Biochemist: How does an antibody cover a site that crowds lysines and arginines around a glutamate, with exposed backbone and nonpolar side chains in the loops nearby? The target is the RelE toxin of an alphaproteobacterial RelE/RelB toxin-antitoxin system.

Its sequence is: MHAVIETNAYLSAAKDAGMSDHERTAVVDMIAANPQIGEIMPGCGGARKLRFAKPGKGKSGGYRVISYFAGDDIPVFLLTVFGKGEKVSLSQGERNALAALTKTLRSTL

The starting antibody Fv is: VH: QVQLVQSGAEVKKPGASVKVSCKAFGYTFTDYYIHWVRQAPGQGLEWVGWILPENGGTNYAQKFQGRVTMTRDTSISTAYMELSRLRSDDTAVYYCARYDILTDSLDIWGQGTMVTVSS VL: DIQMTQSPSSVSASVGDRVTIACRASESKNIEVNWYQQRPGKAPQLLIYADDILHSGVPSRFSGSGSGTDFTLTINSLQPEDFATYYCQQSTGLPWTFGGGTKLEIK

Predicted complex (target, then binder):
Amino acid sequence: MHAVIETNAYLSAAKDAGMSDHERTAVVDMIAANPQIGEIMPGCGGARKLRFAKPGKGKSGGYRVISYFAGDDIPVFLLTVFGKGEKVSLSQGERNALAALTKTLRSTL
Amino acid sequence: QVQLVQSGAEVKKPGASVKVSCKAFGYTFTDYYIHWVRQAPGQGLEWVGWILPENGGTNYAQKFQGRVTMTRDTSISTAYMELSRLRSDDTAVYYCARYDILTDSLDIWGQGTMVTVSS
Amino acid sequence: DIQMTQSPSSVSASVGDRVTIACRASESKNIEVNWYQQRPGKAPQLLIYADDILHSGVPSRFSGSGSGTDFTLTINSLQPEDFATYYCQQSTGLPWTFGGGTKLEIK
């Protein structure tokens, strides 16, 4: 299992999105088992987006988790999360902020 | 305004190649995947593959592997799809479409390029 | 590969009718579906994404629903401009796959 770090920004976003402790644990377990899961987000420094369905919920709901995988010897970082349909675009500023964060994470490790 | 504009119709012989262009307007070309989808006359939609203009990475449907090449020129915001060793059943309208990773959808489509392969 | 089975293949209806189009996925795990409208001679246009979210500018008479393997597109109070072919598409895994289409004809 790969190590996973929930950043402070991620924890704040998870609270705002209404993620339960069980849901947070399930996301961590899924990423730990498959650290490169998700699709590359263009312009975001190599961050990836993956979909996480709410356990036991019907046809609505779910989350989009933004993660960063830097290498096999480095933990996967969870950067932010939002609910399904809550975000339909990223501004250039938001893309630049994610890219700067991934660069900082690479350089401090 | 956001749009994708494709090159004009092509008529080809079996065994030839065709290269279709797709020029992006009104948005940052490198911020979105470009997918290619084709539609044979009177038929449904078939996914061909995608290119990520940011790095040139591609993914092709297995059916087209070895015959399709997707490229881009970021200096003119243009994606290309080249299909080689054409057969009569490659006759179709070829669409490029912008993939929005946040919505997981093809939100902007080009007008389509008719490619006719006939003897 | 995830296969999408769409039904019916065609339907005739009158202006003002309610029409429902079905789409079924060959797998049940984490399926999300988009819907596209294609008017005769035109490129497809995004109508609904993430099962049930209307794309910007799409009239509220369109709605999507579904979960697991079964998804539907509903058109309430059918209008003349809704004469088109409708496609579902799974966005869950590569290769992206589309349903076979439903041609909606106005009586």

Structural biologist: The structures and changes in binding described here are all predictions, with no measurement behind them. Numbering runs sequentially along each chain. Antibody residues are labelled heavy or light, and unlabelled ones belong to the toxin. Each trial builds on the current lead, initially the starting design.

Biochemist: What does heavy E54S do in CDR-H2?

Structural biologist: The modelled interface deteriorates sharply. The glutamate rests against P42 and hydrogen-bonds to the G43 backbone. With serine, the antibody cannot be placed reliably, perhaps because the short side chain cannot reach that loop.

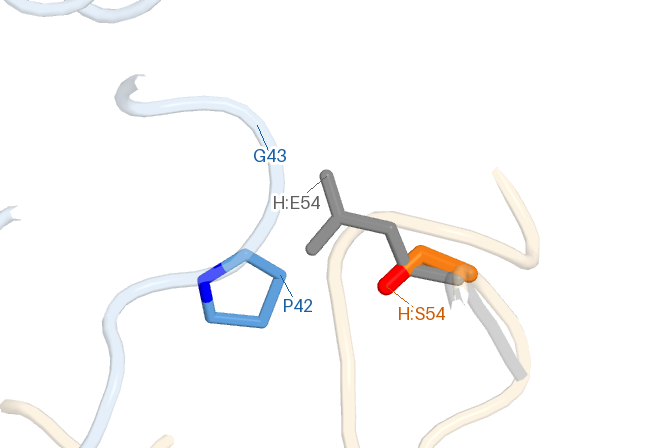
Heavy E54S is overlaid on the earlier pose near P42 and G43, with the old side chain gray, the new one orange and target residues blue. In every panel, a dashed line is a polar contact in that particular model; the discussion ignores those that don't recur across predictions.

Biochemist: And heavy Y33I, in CDR-H1?

Structural biologist: It causes a large deterioration in the model. Tyrosine hydrogen-bonds to the I40 backbone and lies against P42, whereas the variant has no dependable pose. Isoleucine offers neither a ring nor a hydroxyl, and either loss could matter.

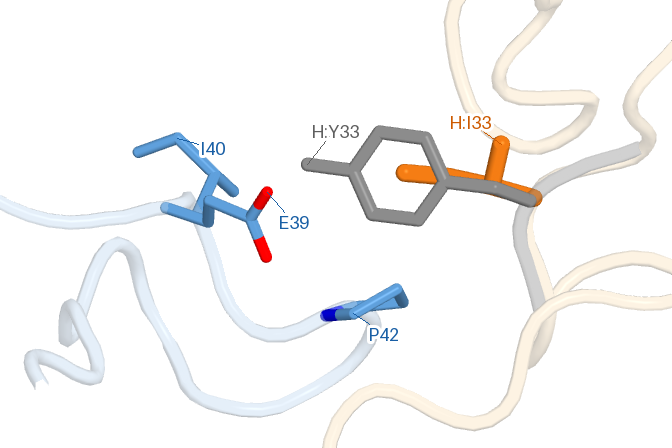
Heavy Y33I is superimposed on the earlier pose beside E39, I40 and P42.

Biochemist: What about heavy L52I together with light S91R?

Structural biologist: The modelled interface deteriorates badly. The CDR-H2 leucine touches P42, and the CDR-L3 serine hydrogen-bonds to R51. Arginine beside R51 may bring repulsion and crowding, but the new pose is uncertain and neither mutation can be blamed alone.

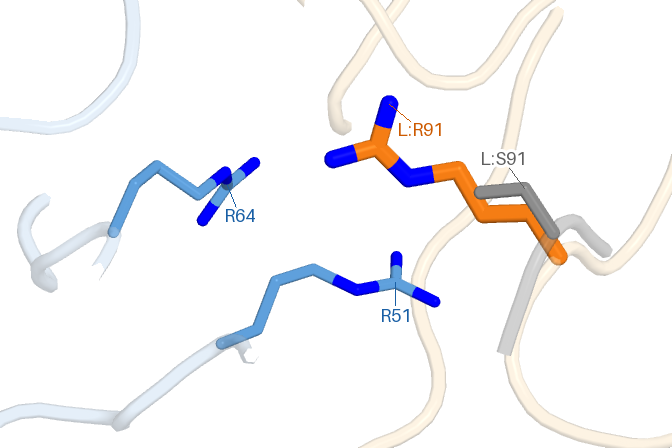
Light S91R is laid onto the earlier pose near R51 and R64.

Biochemist: How does light I53R fare in CDR-L2?

Structural biologist: The modelled interface improves, making this the current lead. Isoleucine only grazes G85, while arginine lies against it and hydrogen-bonds to its backbone. Light N30 also gains contact with A53, and light E32 with K84. A polar side chain probably suits this exposed backbone better.

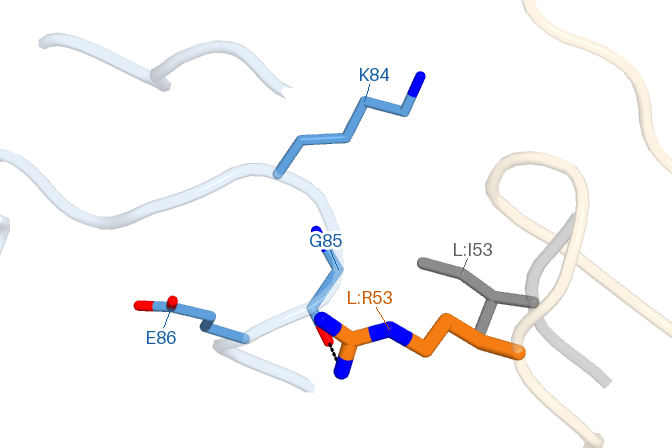
Light I53R appears beside K84, G85 and E86.

Biochemist: What comes of pairing heavy D31F with light L94Y?

Structural biologist: The pair improves the modelled interface, and both mutations carry forward. In CDR-H1, phenylalanine trades aspartate's salt bridge to R95 for packing across G43, Q92 and R95. In CDR-L3, tyrosine hydrogen-bonds to E39, where leucine has no lasting contact. Either change, or both, could account for the gain.

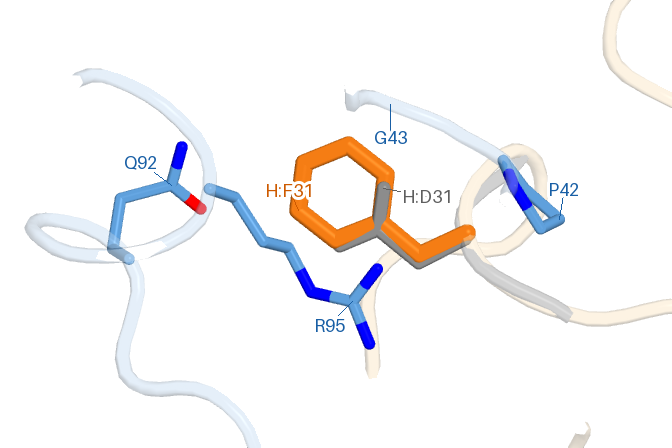
Heavy D31F is shown with P42, G43, Q92 and R95.

Biochemist: And heavy L52W with heavy Y99L?

Structural biologist: Here the modelled interface deteriorates greatly. Tryptophan keeps leucine's contacts with I40 and P42, but replacing the CDR-H3 tyrosine removes a hydrogen bond to E39, and heavy E54 loses its packing against P42. The missing bond and the added bulk are both plausible causes.

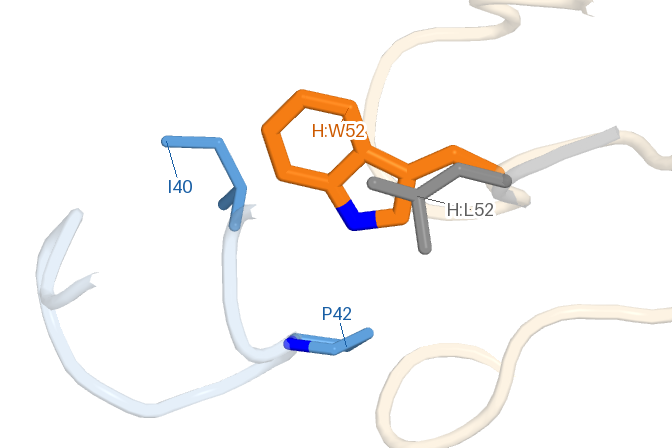
Heavy L52W sits beside I40 and P42.

Biochemist: What happens with heavy D104N in CDR-H3?

Structural biologist: A severe deterioration is predicted. Despite lying near the like-charged E39, aspartate forms salt bridges with K49, R51 and R64. Asparagine is similar in size but neutral, and no convincing pose emerges, which suggests that this basic cluster needs the charge.

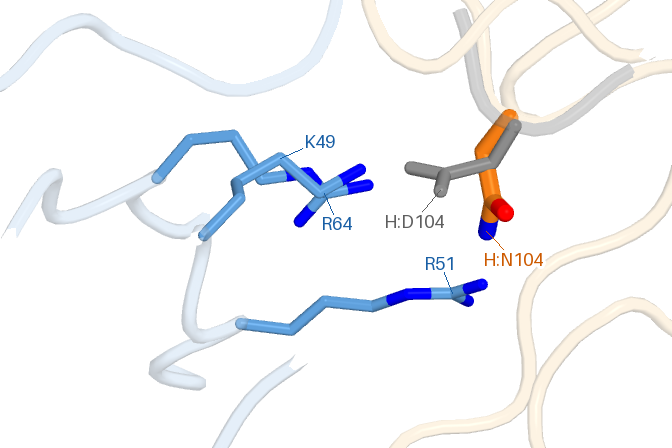
Heavy D104N is overlaid on the earlier pose among K49, R51 and R64.

Biochemist: What about adding a hydroxyl with heavy F31Y?

Structural biologist: The modelled interface is essentially unchanged, so phenylalanine stays. Tyrosine covers the same residues and adds a hydrogen bond to Q92, which may only repay the cost of taking those groups away from water.

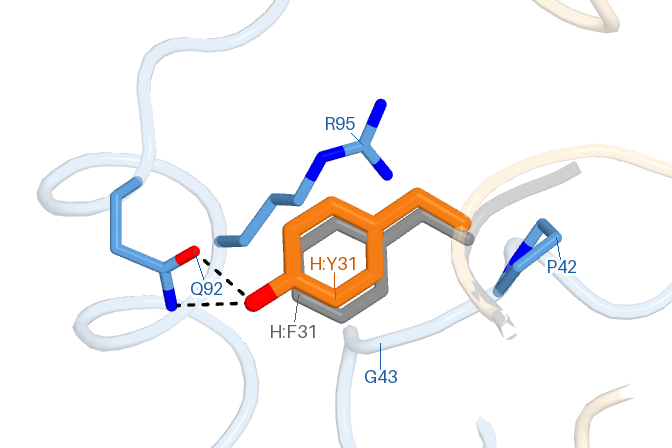
Heavy F31Y is drawn with P42, G43, Q92 and R95.

Biochemist: And lengthening a CDR-H3 acid, with heavy D100E?

Structural biologist: That improves the modelled interface and joins the current lead. Aspartate just brushes V88, and glutamate brushes V88 and S89. Such faint contacts do not explain the gain.

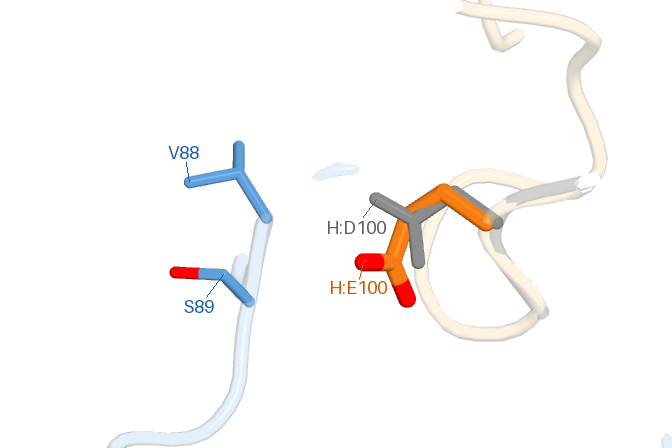
Heavy D100E lies near V88 and S89.

Biochemist: Next door, what does heavy I101F do?

Structural biologist: The modelled interface deteriorates. Isoleucine fits against E39, M41 and K49. Phenylalanine keeps the M41 contact and the backbone hydrogen bond to K49, but exchanges the other packing for P42. The branched aliphatic shape seems to fit better.

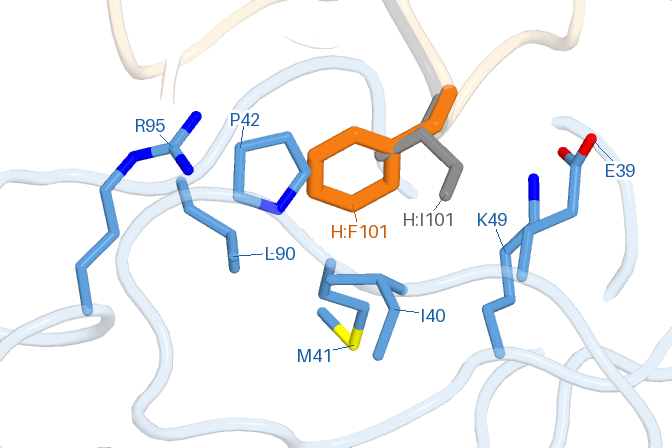
Heavy I101F is shown among target residues including E39, M41, P42 and K49.

Biochemist: How does heavy D104E compare with the current lead?

Structural biologist: The modelled interface holds about level, and aspartate is retained. Glutamate preserves the salt bridges to K49, R51 and R64, although light N30 and light Y94 lose some packing. Charge appears to matter more here than length.

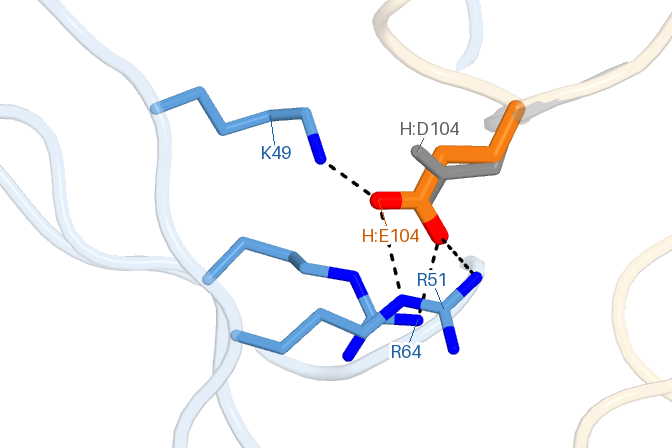
Heavy D104E appears with K49, R51 and R64.

Biochemist: What about leucine in CDR-H1, as heavy Y33L?

Structural biologist: The modelled interface deteriorates steeply. Leucine still meets P42 but loses both the packing and the backbone hydrogen bond at I40. Packing of heavy L52 on I40 and light Y94 on E39 goes too, so the tyrosine may help seat its neighbours.

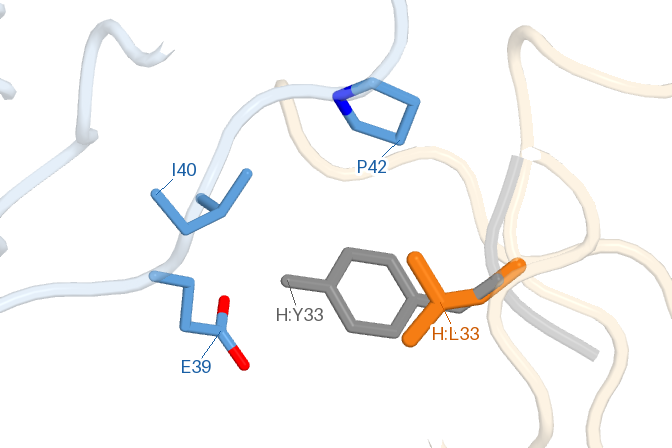
Heavy Y33L is drawn beside E39, I40 and P42.

Biochemist: And light R53S?

Structural biologist: There is little predicted change, and arginine stays. In the current lead it touches G85 and hydrogen-bonds to the K84 backbone, while serine merely skims G85. Since those contacts seem dispensable, the earlier gain may owe more to removing isoleucine than to adding arginine.

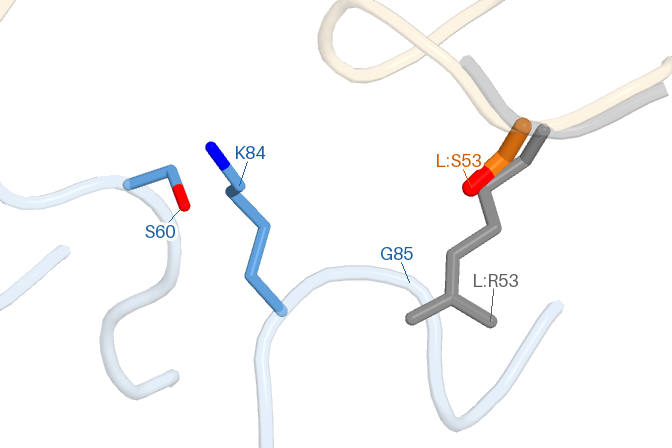
Light R53S is shown near S60, K84 and G85.

Biochemist: What follows from reversing a CDR-L1 charge with light E32K?

Structural biologist: The modelled interface deteriorates severely. Glutamate forms salt bridges with R51 and R64 and rests against K84. Lysine makes no stable contact, the pose shifts, and heavy D104 loses its packing against R51. Repulsion from the basic cluster is the likely cause.

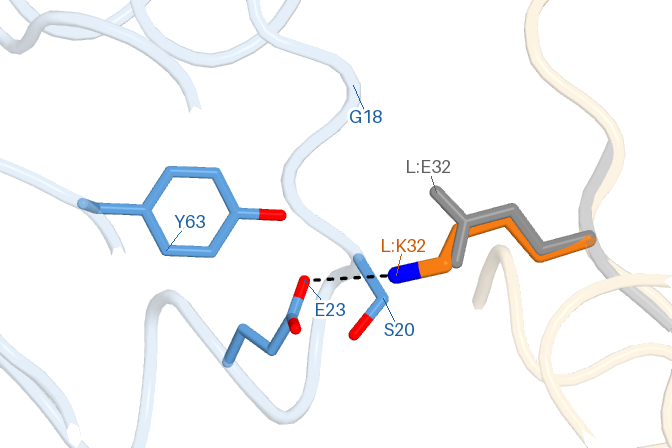
Light E32K is shown with the old binder laid onto the new pose, near G18, S20, E23 and Y63.

Biochemist: How about heavy Y33F with light T92A?

Structural biologist: Together they bring a large deterioration in the model. Phenylalanine keeps P42 but loses I40, backbone hydrogen bond included, while the CDR-L3 position hardly touches R51 with either side chain. The missing tyrosine hydroxyl is the likelier cause, though this trial does not isolate it.

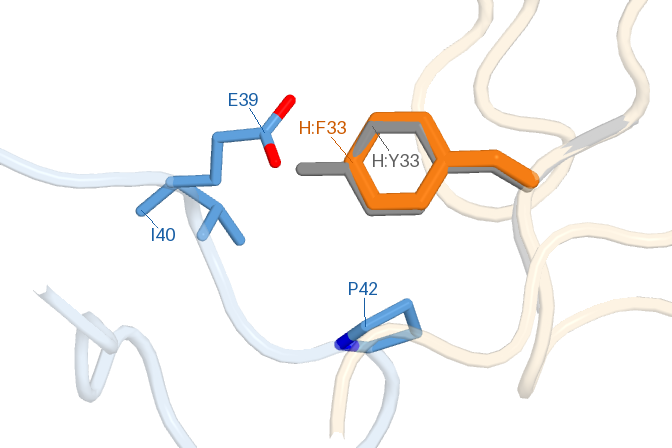
Heavy Y33F appears beside E39, I40 and P42.

Biochemist: And heavy Y33V on its own?

Structural biologist: The modelled interface deteriorates sharply. Valine makes no persistent contact, and heavy L52 loses I40. Heavy E100 gains packing against V88 and S89, evidently without compensating. Like the other replacements here, valine cannot supply tyrosine's hydrogen bond, which may be their shared weakness.

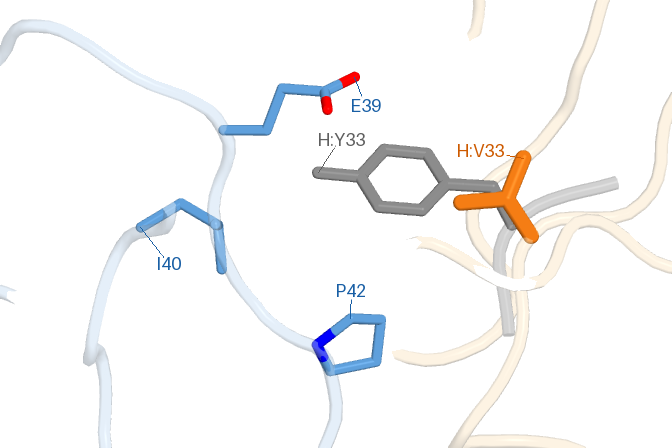
Heavy Y33V is shown with E39, I40 and P42.

Biochemist: What do heavy L102I and light Y49G do together?

Structural biologist: They leave the modelled interface much as it is, and neither is kept. In CDR-H3, isoleucine covers F82 and K87 through L90, just as leucine does. Glycine gives up the framework tyrosine's contact with V88, and light E32 and light R53 lose contacts with K84. Those losses appear tolerable in this combination.

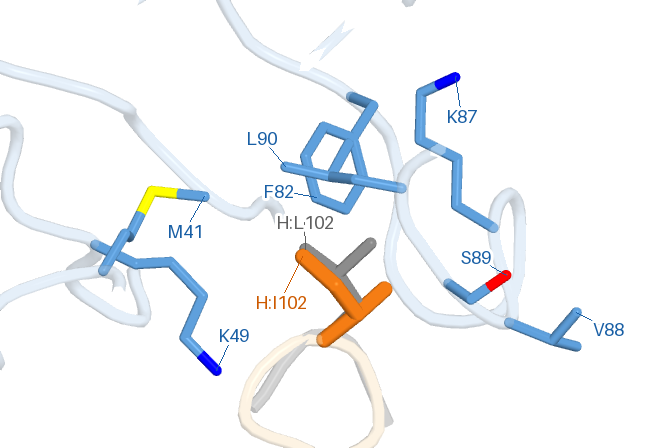
Heavy L102I is drawn among M41, K49, F82 and K87 through L90.

Biochemist: And heavy E100H with heavy D104Q?

Structural biologist: The modelled interface deteriorates drastically, leaving no trustworthy pose. Both acids disappear, one at the edge of V88 and S89, the other paired with K49, R51 and R64. Losing the latter charge would fit the asparagine result, but histidine may contribute.

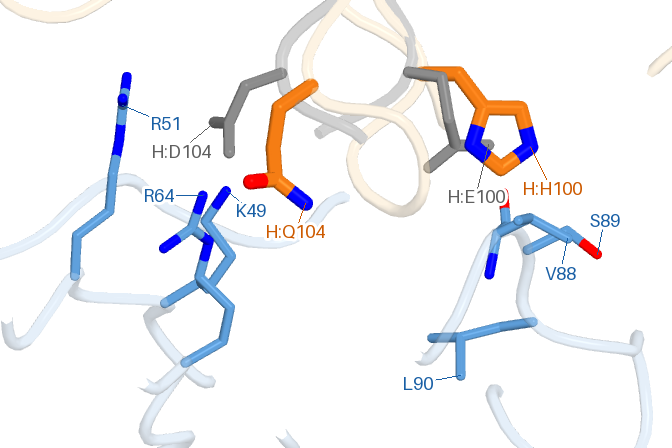
Heavy D104Q and heavy E100H are overlaid on the earlier pose near K49, R51, R64, V88, S89 and L90.

Biochemist: Which design comes out best overall?

Structural biologist: The one carrying heavy D31F, heavy D100E, light I53R and light L94Y. Its modelled interface improves greatly on the start and is predicted with confidence.

Its sequence is: VH: QVQLVQSGAEVKKPGASVKVSCKAFGYTFTFYYIHWVRQAPGQGLEWVGWILPENGGTNYAQKFQGRVTMTRDTSISTAYMELSRLRSDDTAVYYCARYEILTDSLDIWGQGTMVTVSS VL: DIQMTQSPSSVSASVGDRVTIACRASESKNIEVNWYQQRPGKAPQLLIYADDRLHSGVPSRFSGSGSGTDFTLTINSLQPEDFATYYCQQSTGYPWTFGGGTKLEIK

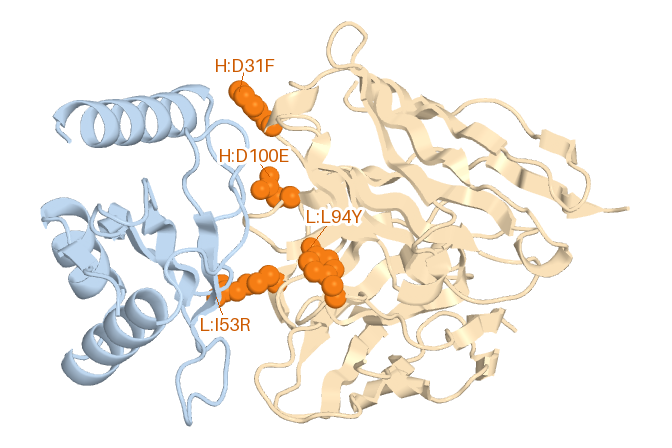
The whole final complex shows the target in pale blue and the binder in pale orange, with side chains that differ from the start as orange spheres.

Biochemist: So what does this target want from a binder?

Structural biologist: The predictions favor acids at heavy 104 and light 32, facing the cluster of K49, R51 and R64, with either aspartate or glutamate serving at heavy 104. Along the loop from E39 to G43, they favor tyrosine at heavy 33 and glutamate at heavy 54 to bond with the backbone. Tyrosines at heavy 99 and light 94 reach E39, though their evidence comes from paired mutations.

For packing, the models prefer isoleucine at heavy 101 and accept leucine or isoleucine at heavy 102 and phenylalanine or tyrosine at heavy 31. At the edges, they favor a polar residue at light 53 and glutamate at heavy 100. The changes to avoid are neutralizing or reversing the acids facing the basic cluster, shortening heavy E54 to serine, putting phenylalanine at heavy 101, and replacing heavy Y33 with a purely nonpolar side chain.